# Fitting a Nanobody to the Helix and Strand Face of an Ensifer DUF4440 Protein

## The site and the starting nanobody

The target is a DUF4440 domain-containing protein from an unclassified Ensifer species. Its binding site sets a mixed chemical problem. Target F58, V85, F87 and M100 offer a greasy patch, but charged residues (E52, K53, R55, D45) and polar loops around N41 and N91 crowd its edges. A binder has to bury nonpolar side chains while answering those charges.

Target sequence: MTLTAQNVLDTENARIKALVDKDIDQLEEILSPKLTYIHSNGHVDNKSQVIEKMRGGFRYAGLTRGKLHVEIYGNTAVMTGPMDVRFISANDPAETIQAMSAMVTQVWIQEENKPRMVAYQVAKTA

Starting nanobody: QVQLQESGGGTVQPGGSLKLSCSAAPELIRGINYMGWFRQAPGQEREFVAGIILDSGRTYYADSVKGRFTISRDNAMNAVYLQMNSVKAEDTAVYYCAAGAGEFFSPSEYFYDYWGQGTQVTVSS

The predicted pose of the binder on its target:
Amino acid sequence: MTLTAQNVLDTENARIKALVDKDIDQLEEILSPKLTYIHSNGHVDNKSQVIEKMRGGFRYAGLTRGKLHVEIYGNTAVMTGPMDVRFISANDPAETIQAMSAMVTQVWIQEENKPRMVAYQVAKTA
Amino acid sequence: QVQLQESGGGTVQPGGSLKLSCSAAPELIRGINYMGWFRQAPGQEREFVAGIILDSGRTYYADSVKGRFTISRDNAMNAVYLQMNSVKAEDTAVYYCAAGAGEFFSPSEYFYDYWGQGTQVTVSS
Repeated sequence: MTLTAQNVLDTENARIKALVDKDIDQLEEILSPKLTYIHSNGHVDNKSQVIEKMRGGFRYAGLTRGKLHVEIYGNTAVMTGPMDVRFISANDPAETIQAMSAMVTQVWIQEENKPRMVAYQVAKTA
Repeated sequence: QVQLQESGGGTVQPGGSLKLSCSAAPELIRGINYMGWFRQAPGQEREFVAGIILDSGRTYYADSVKGRFTISRDNAMNAVYLQMNSVKAEDTAVYYCAAGAGEFFSPSEYFYDYWGQGTQVTVSS
């Protein structure tokens, strides 16, 4: 099974939907067990730490990507592109929007016949 | 590895005041975006008390402490404080400092990656 740019783009769309829907089972399928998730300040989470945060009360008021560039290297893909986030904590009665604009680098690998995200690094632009 | 250290706990009379401090280890500072205080009384769930986003200074408070407690930070963002005024018997608990490394603040304990060992606050006459 060959990794394609379209498969990676479709899987990223599924990842975004799973985040918005808080679909933990889908995230478990999309994230590699070997995930390295690098936050904008350099803090690193593994897969279980990323999943555990989904248990918290929150919702996205917006979670969008702009143009995504994907390069394929055999069973590995490198995806780069923007991300805009509008985040609301569920226990905030004022529903204060927390916002971030960023550029994101993601690495995808073919695992068990499907694309899985194995690395993620976000850099804030605003 | 001890990355957060609370201080300032103790016994205080009802209606009194107490100030808690939490210092973050230097190696942690670059890796965190928000800090907060949680508390746990015997037989109770751990609950959010107050939080602060380190870069913006925006603060959040549990309803039970709003108007009585104030969270603040130092200018170097190495430490946060919890000023507890007009304390009540219900404020008796172990107070935990916590820090989160994610991009977004939440009062949910799942958003905190680092925790102190806790400091006891006892409100008694």

Both chains are numbered sequentially as shown, so antibody numbering schemes do not apply. Every structure and every effect on binding described here was computed, a reasonable estimate at best, and none was measured.

In the starting model, CDR3 did most of the work. Binder F104 and F111 covered the greasy patch, E103 reached target H39 and S40, D113 paired with target K53, and Y110 lay against the helix at target E52 and R55. CDR1 met target N41, and R58 in CDR2 touched target T96.

## CDR3 over the strands

The first mutant combined R58I/E103Q. Its annotation read: affinity-reducing by prediction, and by a large margin, so the reference stayed. Binder R58 had rested on target T96, and E103 had hydrogen-bonded to target H39 and the backbone of S40 while packing on M100. The modelled mutant had no trustworthy placement. Glutamine keeps polarity but loses the negative charge, which may have mattered beside H39; the pair cannot be separated.

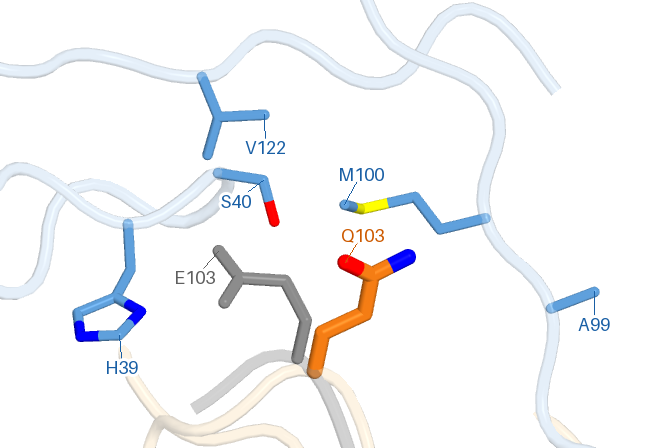
Binder E103Q, old side chain gray and new one orange, near target H39, S40 and M100 in blue, laid onto the earlier pose. Dashes in these pictures mark polar contacts in a single prediction; a bond that most other predictions lack is treated as absent in the text.

F104S/Y110Q came next. The entry for this mutant carried the verdict of a much impaired binder, as predicted, and the reference was kept. Binder F104 had packed on target V85, F87, Q98 and M100, and Y110 on E52, R55 and G56. Neither replacement could be assigned reliable contacts. Serine is small and polar, so it probably could not fill the space of an aromatic ring on that greasy patch.

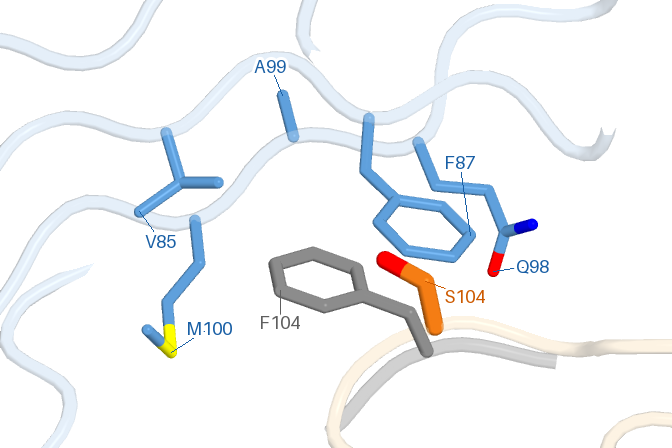
Binder F104S over target V85, F87, Q98 and M100, laid onto the earlier pose.

The next mutant carried F105Y/S106R. The predicted outcome was a large loss of binding to the target, and the reference was unchanged. Binder F105 had used its backbone to hydrogen-bond with target Q98, while S106 made only slight contact with target G57 and S89. The model gave no dependable pose. Arginine's bulk and charge may have been hard to accommodate where serine had sat, though the tyrosine could also have contributed.

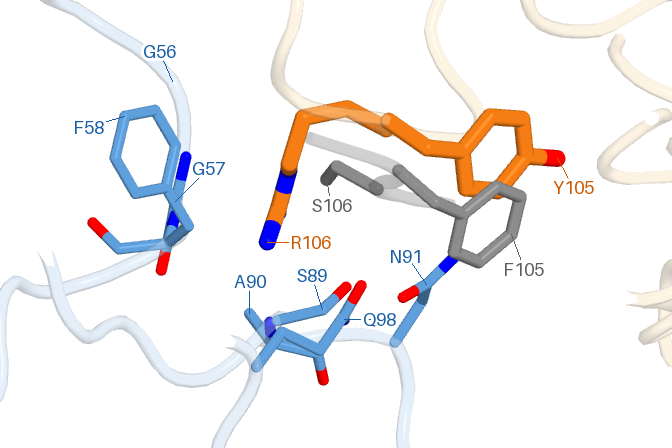
Binder F105Y and S106R near target G57, S89 and Q98.

## The helix side and the CDR2 edge

D55E/F111L followed. This change was predicted to hurt binding badly, and the reference stood. Binder D55 had no steady partner on the target, whereas F111 had packed on target G56, F58 and F87. No contacts could be read with confidence afterwards. Leucine is nonpolar but lacks the flat aromatic ring, a plausible reason for the loss if F111 was the main cause.

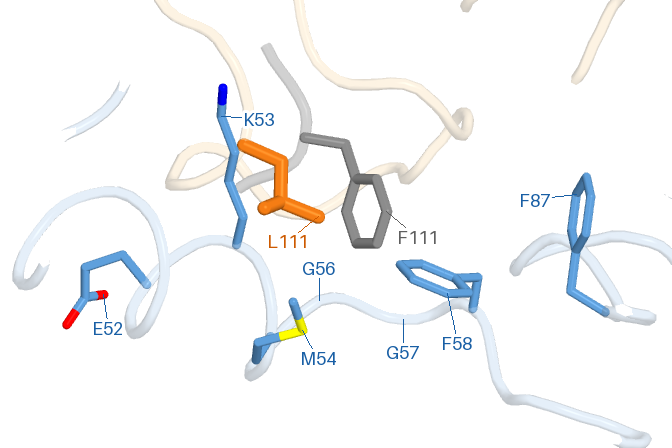
Binder F111L near target G56, F58 and F87.

The mutant R58N/Y110L was annotated as strongly affinity-reducing, again by prediction, and was not carried forward. It removed R58's contact with target T96 and Y110's packing on target E52, R55 and G56, with no reliable arrangement in their place. Leucine offers nothing polar to a charged helix, which may have counted against it.

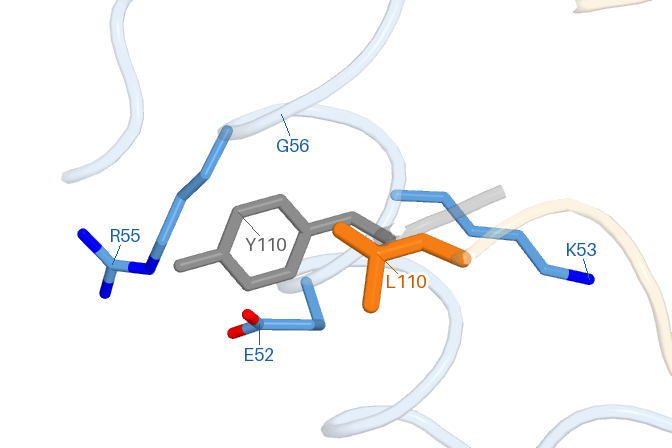
Binder Y110L facing target E52, R55 and G56.

I32P/R58Y touched CDR1 and CDR2 together. Its entry gave a computed verdict of a greatly impaired binder, leaving the reference in place. Binder I32 had only brushed target N41, and R58 had packed on T96. The mutant's position on the target was unresolved. Proline restricts the backbone, so it may have disturbed CDR1, but the tyrosine cannot be excluded as the cause.

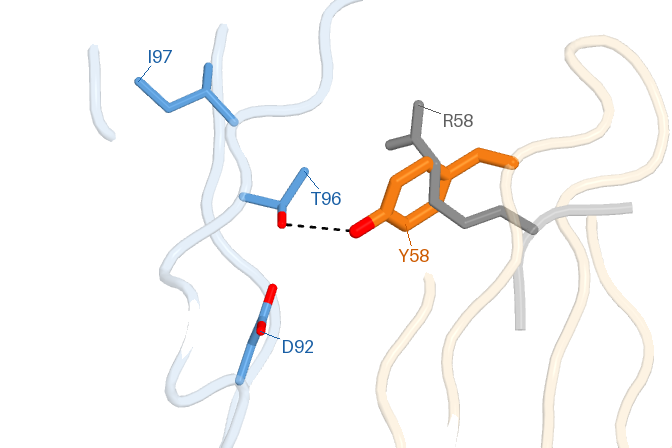
Binder R58Y beside target D92 and T96.

## Y60, Y114 and the inner part of CDR3

In the next mutant, Y60F/Y114L were made together. The predicted outcome was a plain loss of binding to the target, and the reference was retained. Binder F60 packed on target D92, where Y60 had made only light contact with D92, T96 and Q98. Y114, however, had both hydrogen-bonded to and packed on target H43, and L114 held no steady contact. Losing an aromatic, polar partner for the histidine probably outweighed the small gain at position 60.

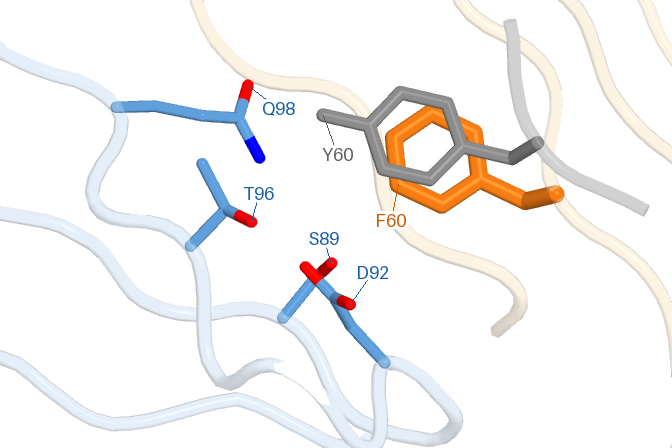
Binder Y60F near target D92, T96 and Q98.

G102E/F111E placed two acids in CDR3. The change was predicted to hurt binding severely, so the reference remained. Binder G102 had sat lightly near target H39 and K53, and F111 had covered target G56, F58 and F87. The model offered no credible pose for either glutamate. A charged side chain is poorly suited to the nonpolar surface of F58 and F87, which likely explains at least part of the result.

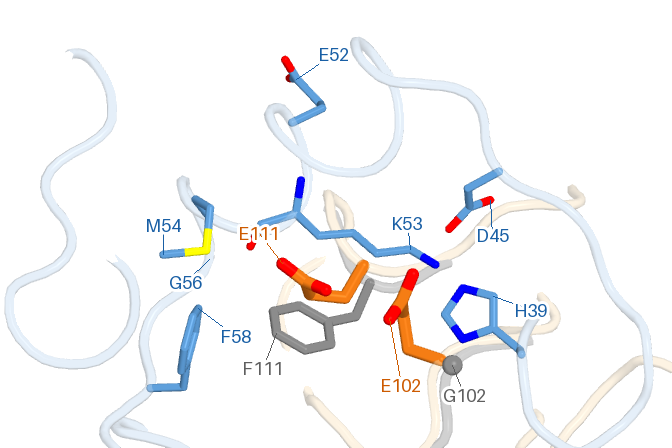
Binder G102E and F111E near target H39, K53 and F58, laid onto the earlier pose.

## Positions 105 and 110

F105W/Y110R altered two CDR3 positions. The annotation was affinity-enhancing, a plain predicted gain, and this mutant became the new reference. Binder W105 kept the backbone hydrogen bond to target Q98, added one to S89 and packed on S89. R110 formed a salt bridge with target E52, hydrogen-bonded to that residue's backbone, and still packed on R55 and G56. The new charge pairing with E52 is a likely contributor, but the larger aromatic at 105 may have helped as much.

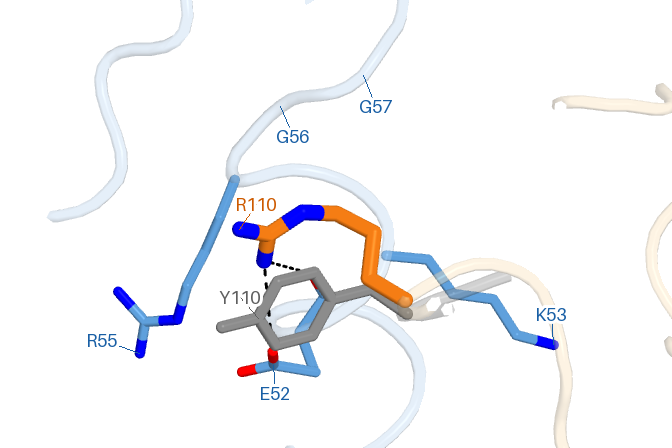
Binder Y110R near target E52, R55 and G56.

On this new reference, A101S/E103Q was tried. The entry's verdict was a far weaker binder by prediction, and the reference did not change. Binder A101 had packed on target H43, and E103 had held target H39, S40 and M100. The mutant's contacts could not be trusted. The loss again fits a need for negative charge at 103, although the added hydroxyl at 101 was not tested alone.

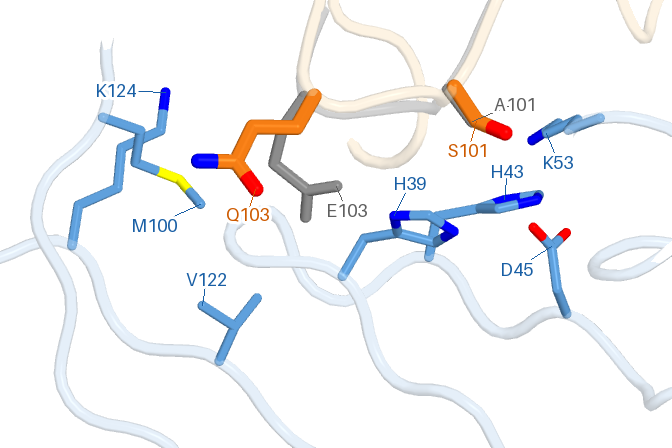
Binder A101S and E103Q near target H39, H43 and M100, laid onto the earlier pose.

R110N/Y114E was the next pair. Its predicted outcome was a plain loss of binding to the target, and the reference held. Binder N110 still hydrogen-bonded to the backbone of target E52 and G56, but the salt bridge to E52 was gone. E114 made no steady contact, where Y114 had packed on target H43. Asparagine has no charge to offer E52, a probable part of the cost alongside the lost aromatic.

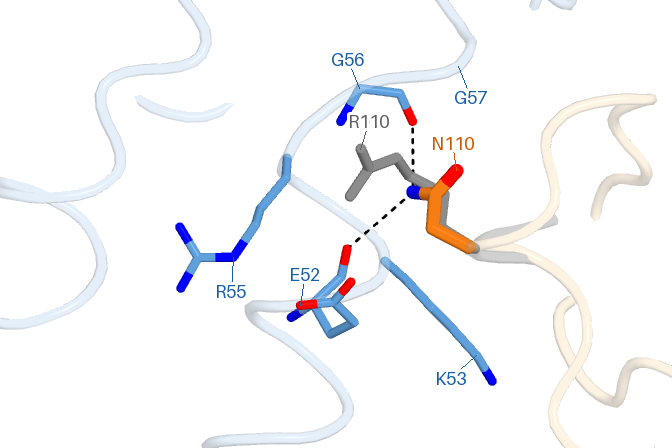
Binder R110N near target E52, R55 and G56.

## CDR1 and its neighbors in the interface

G31L/S56G changed one residue in CDR1 and one in CDR2. The change was predicted to help binding, a plain gain, and it became the reference. Binder position 31 kept its backbone hydrogen bond to target N41, and position 56 had no steady contact before or after. The listed contacts therefore do not explain the improvement, nor do they show which substitution produced it.

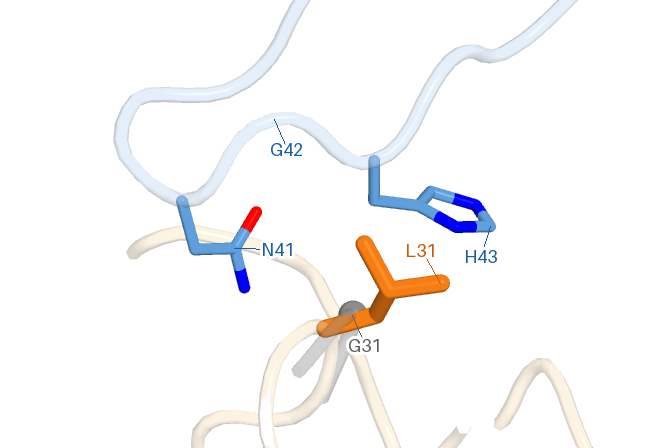
Binder G31L near target N41, G42 and H43.

I32G/W105L was annotated as strongly affinity-reducing in the computed ranking, and the reference stayed. Binder I32 had grazed target N41, while W105 had packed on target S89 and hydrogen-bonded through its backbone to S89 and Q98. No firm pose emerged. Leucine is smaller than tryptophan and not aromatic, so it may have covered S89 less well; the glycine in CDR1 could also have done harm.

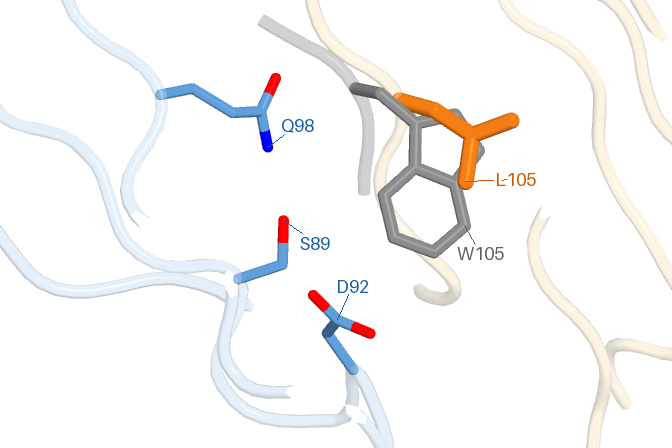
Binder W105L near target S89, D92 and Q98, laid onto the earlier pose.

W105Q/S106H altered neighboring CDR3 residues. The entry recorded a much impaired binder, as modelled, and was set aside. Besides the W105 contacts, the reference had a hydrogen bond from the S106 side chain to the backbone of target G57. Neither new residue had a reliable placement. Glutamine gives up the aromatic surface at 105, and histidine is bulkier than serine at 106; either may have been costly.

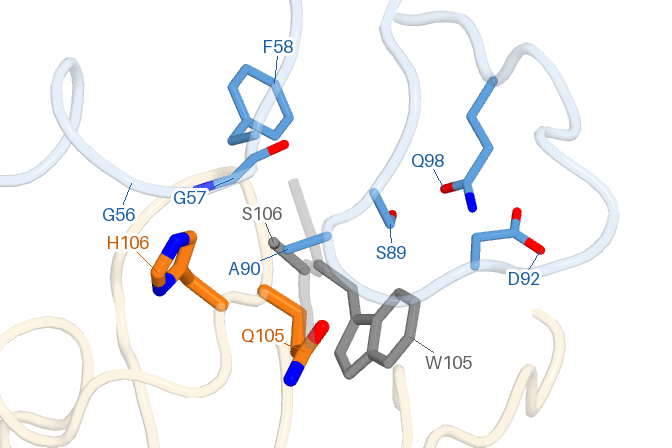
Binder W105Q and S106H near target G57, S89 and Q98.

L31F/R58N came next. The predicted outcome was a plain loss of binding to the target, with the reference unchanged. Binder F31 kept the backbone hydrogen bond to target N41 and added packing on G42 and H43. At 58, arginine's hydrogen bond to target T96 disappeared, and asparagine found no steady partner. The shorter side chain may have fallen short of T96, and the extra packing at 31 evidently did not compensate.

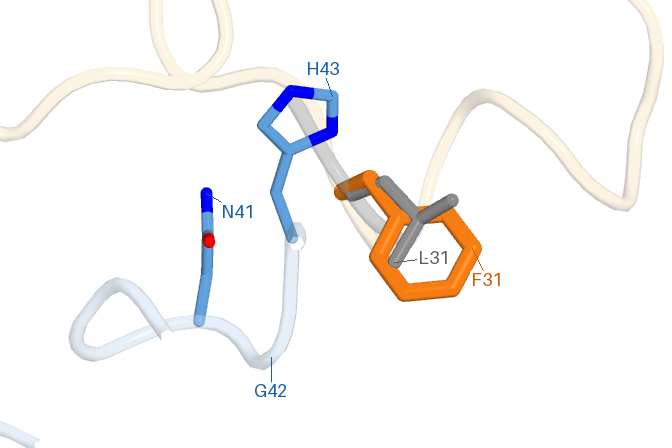
Binder L31F near target N41, G42 and H43.

I32K/F104M paired a CDR1 change with one in CDR3. This change was predicted to hurt binding greatly, and the reference was kept. Binder I32 had touched target N41 only lightly, whereas F104 had packed on target V85, F87, Q98 and M100. The mutant could not be placed with confidence. Methionine is nonpolar but not aromatic, so greasiness alone may not suffice at 104, unless the lysine caused the trouble.

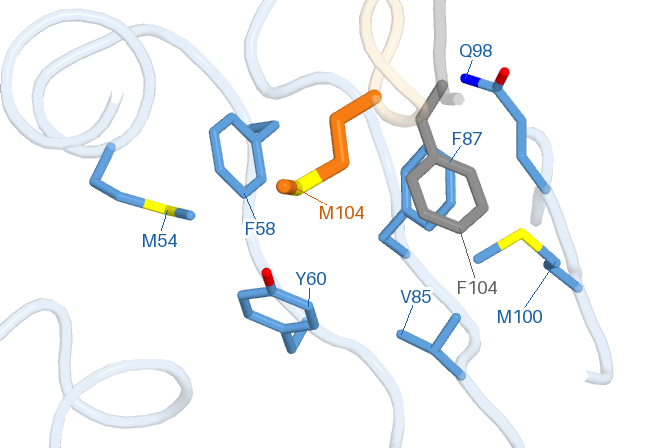
Binder F104M over target V85, F87 and M100.

## S108 and D113

S108Y/D113E was annotated as affinity-reducing, a plain predicted loss, and did not replace the reference. Binder Y108 packed on target G57 and A90 and hydrogen-bonded to N91, while E113 kept the salt bridge to target K53 and packed on H43. Elsewhere, however, R110 lost its salt bridge with target E52, and F111 lost its packing on G57. Those losses may have outweighed the local gains.

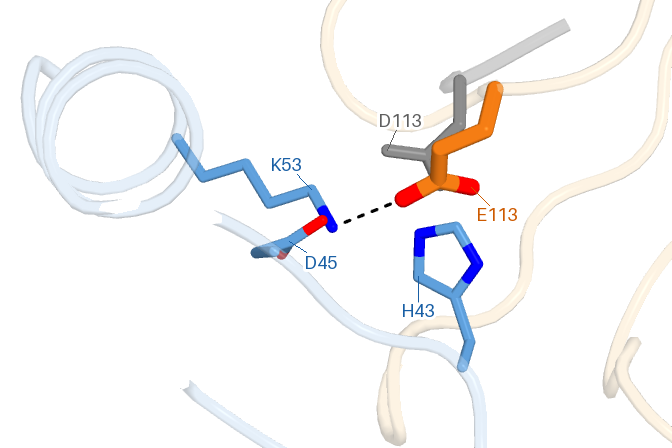
Binder D113E near target H43, D45 and K53.

S108F/D113T followed. Its entry read as a far weaker binder by prediction, and the reference stood. Binder S108 had lightly met target G56 and G57, and D113 had paired with target K53 despite lying close to the like-charged D45. No dependable contacts were modelled. Threonine is uncharged and cannot form a salt bridge with K53, a likely handicap, though the bulky phenylalanine may have added to it.

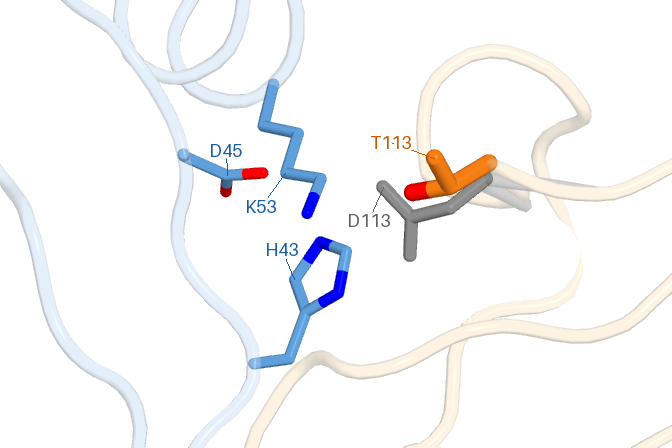
Binder D113T near target H43, D45 and K53, laid onto the earlier pose.

## The design that stood at the end

The best design was the G31L/S56G mutant, which also carried F105W/Y110R. It was predicted to bind far better than the starting nanobody, with moderate confidence in its modelled interface.

Final nanobody: QVQLQESGGGTVQPGGSLKLSCSAAPELIRLINYMGWFRQAPGQEREFVAGIILDGGRTYYADSVKGRFTISRDNAMNAVYLQMNSVKAEDTAVYYCAAGAGEFWSPSERFYDYWGQGTQVTVSS

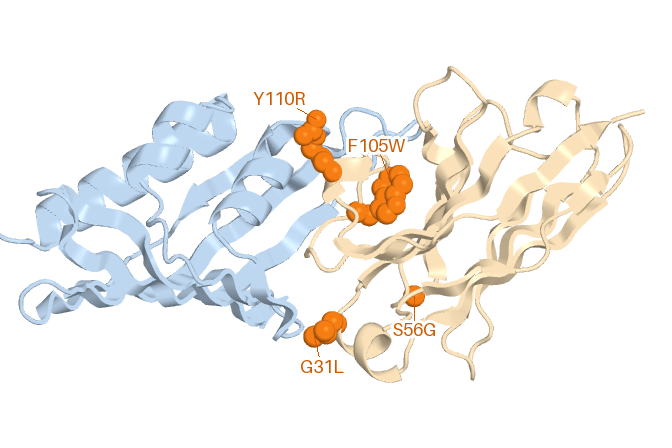
The whole final complex, target pale blue and binder pale orange, with the side chains that differ from the start as orange spheres.

## What this target wants from a binder

The predictions favor a CDR3 that carries most of the interface. Over target F58, V85, F87 and M100, they favor phenylalanine at binder 104 and 111. Serine or methionine at 104, and leucine or glutamate at 111, appeared only in losing pairs. At 105, tryptophan was in a winning pair, while tyrosine, leucine and glutamine were in losing ones, so a large aromatic looks best, with some doubt over tyrosine because it arrived with S106R.

Charge should be matched residue by residue. The predictions favor arginine at 110 facing target E52, over tyrosine, glutamine, leucine or asparagine, though never in isolation. They favor an acid at 113 for target K53, with aspartate ahead of glutamate, and glutamate at 103 near target H39 and S40, where glutamine lost twice. Tyrosine at 114 suits target H43 better than leucine or glutamate did.

At the edges, arginine at 58 is the safest choice near target T96, since isoleucine, asparagine and tyrosine all sat in losing mutants. Isoleucine at 32 should probably stay, as proline, glycine and lysine fared no better. Leucine at 31 was in a winning pair and phenylalanine in a losing one, but neither was isolated. Small residues look wise at 102, 106 and 108, where every larger replacement came with a predicted loss. Above all, avoid trading aromatic cover or a matched charge for a few new contacts at the rim.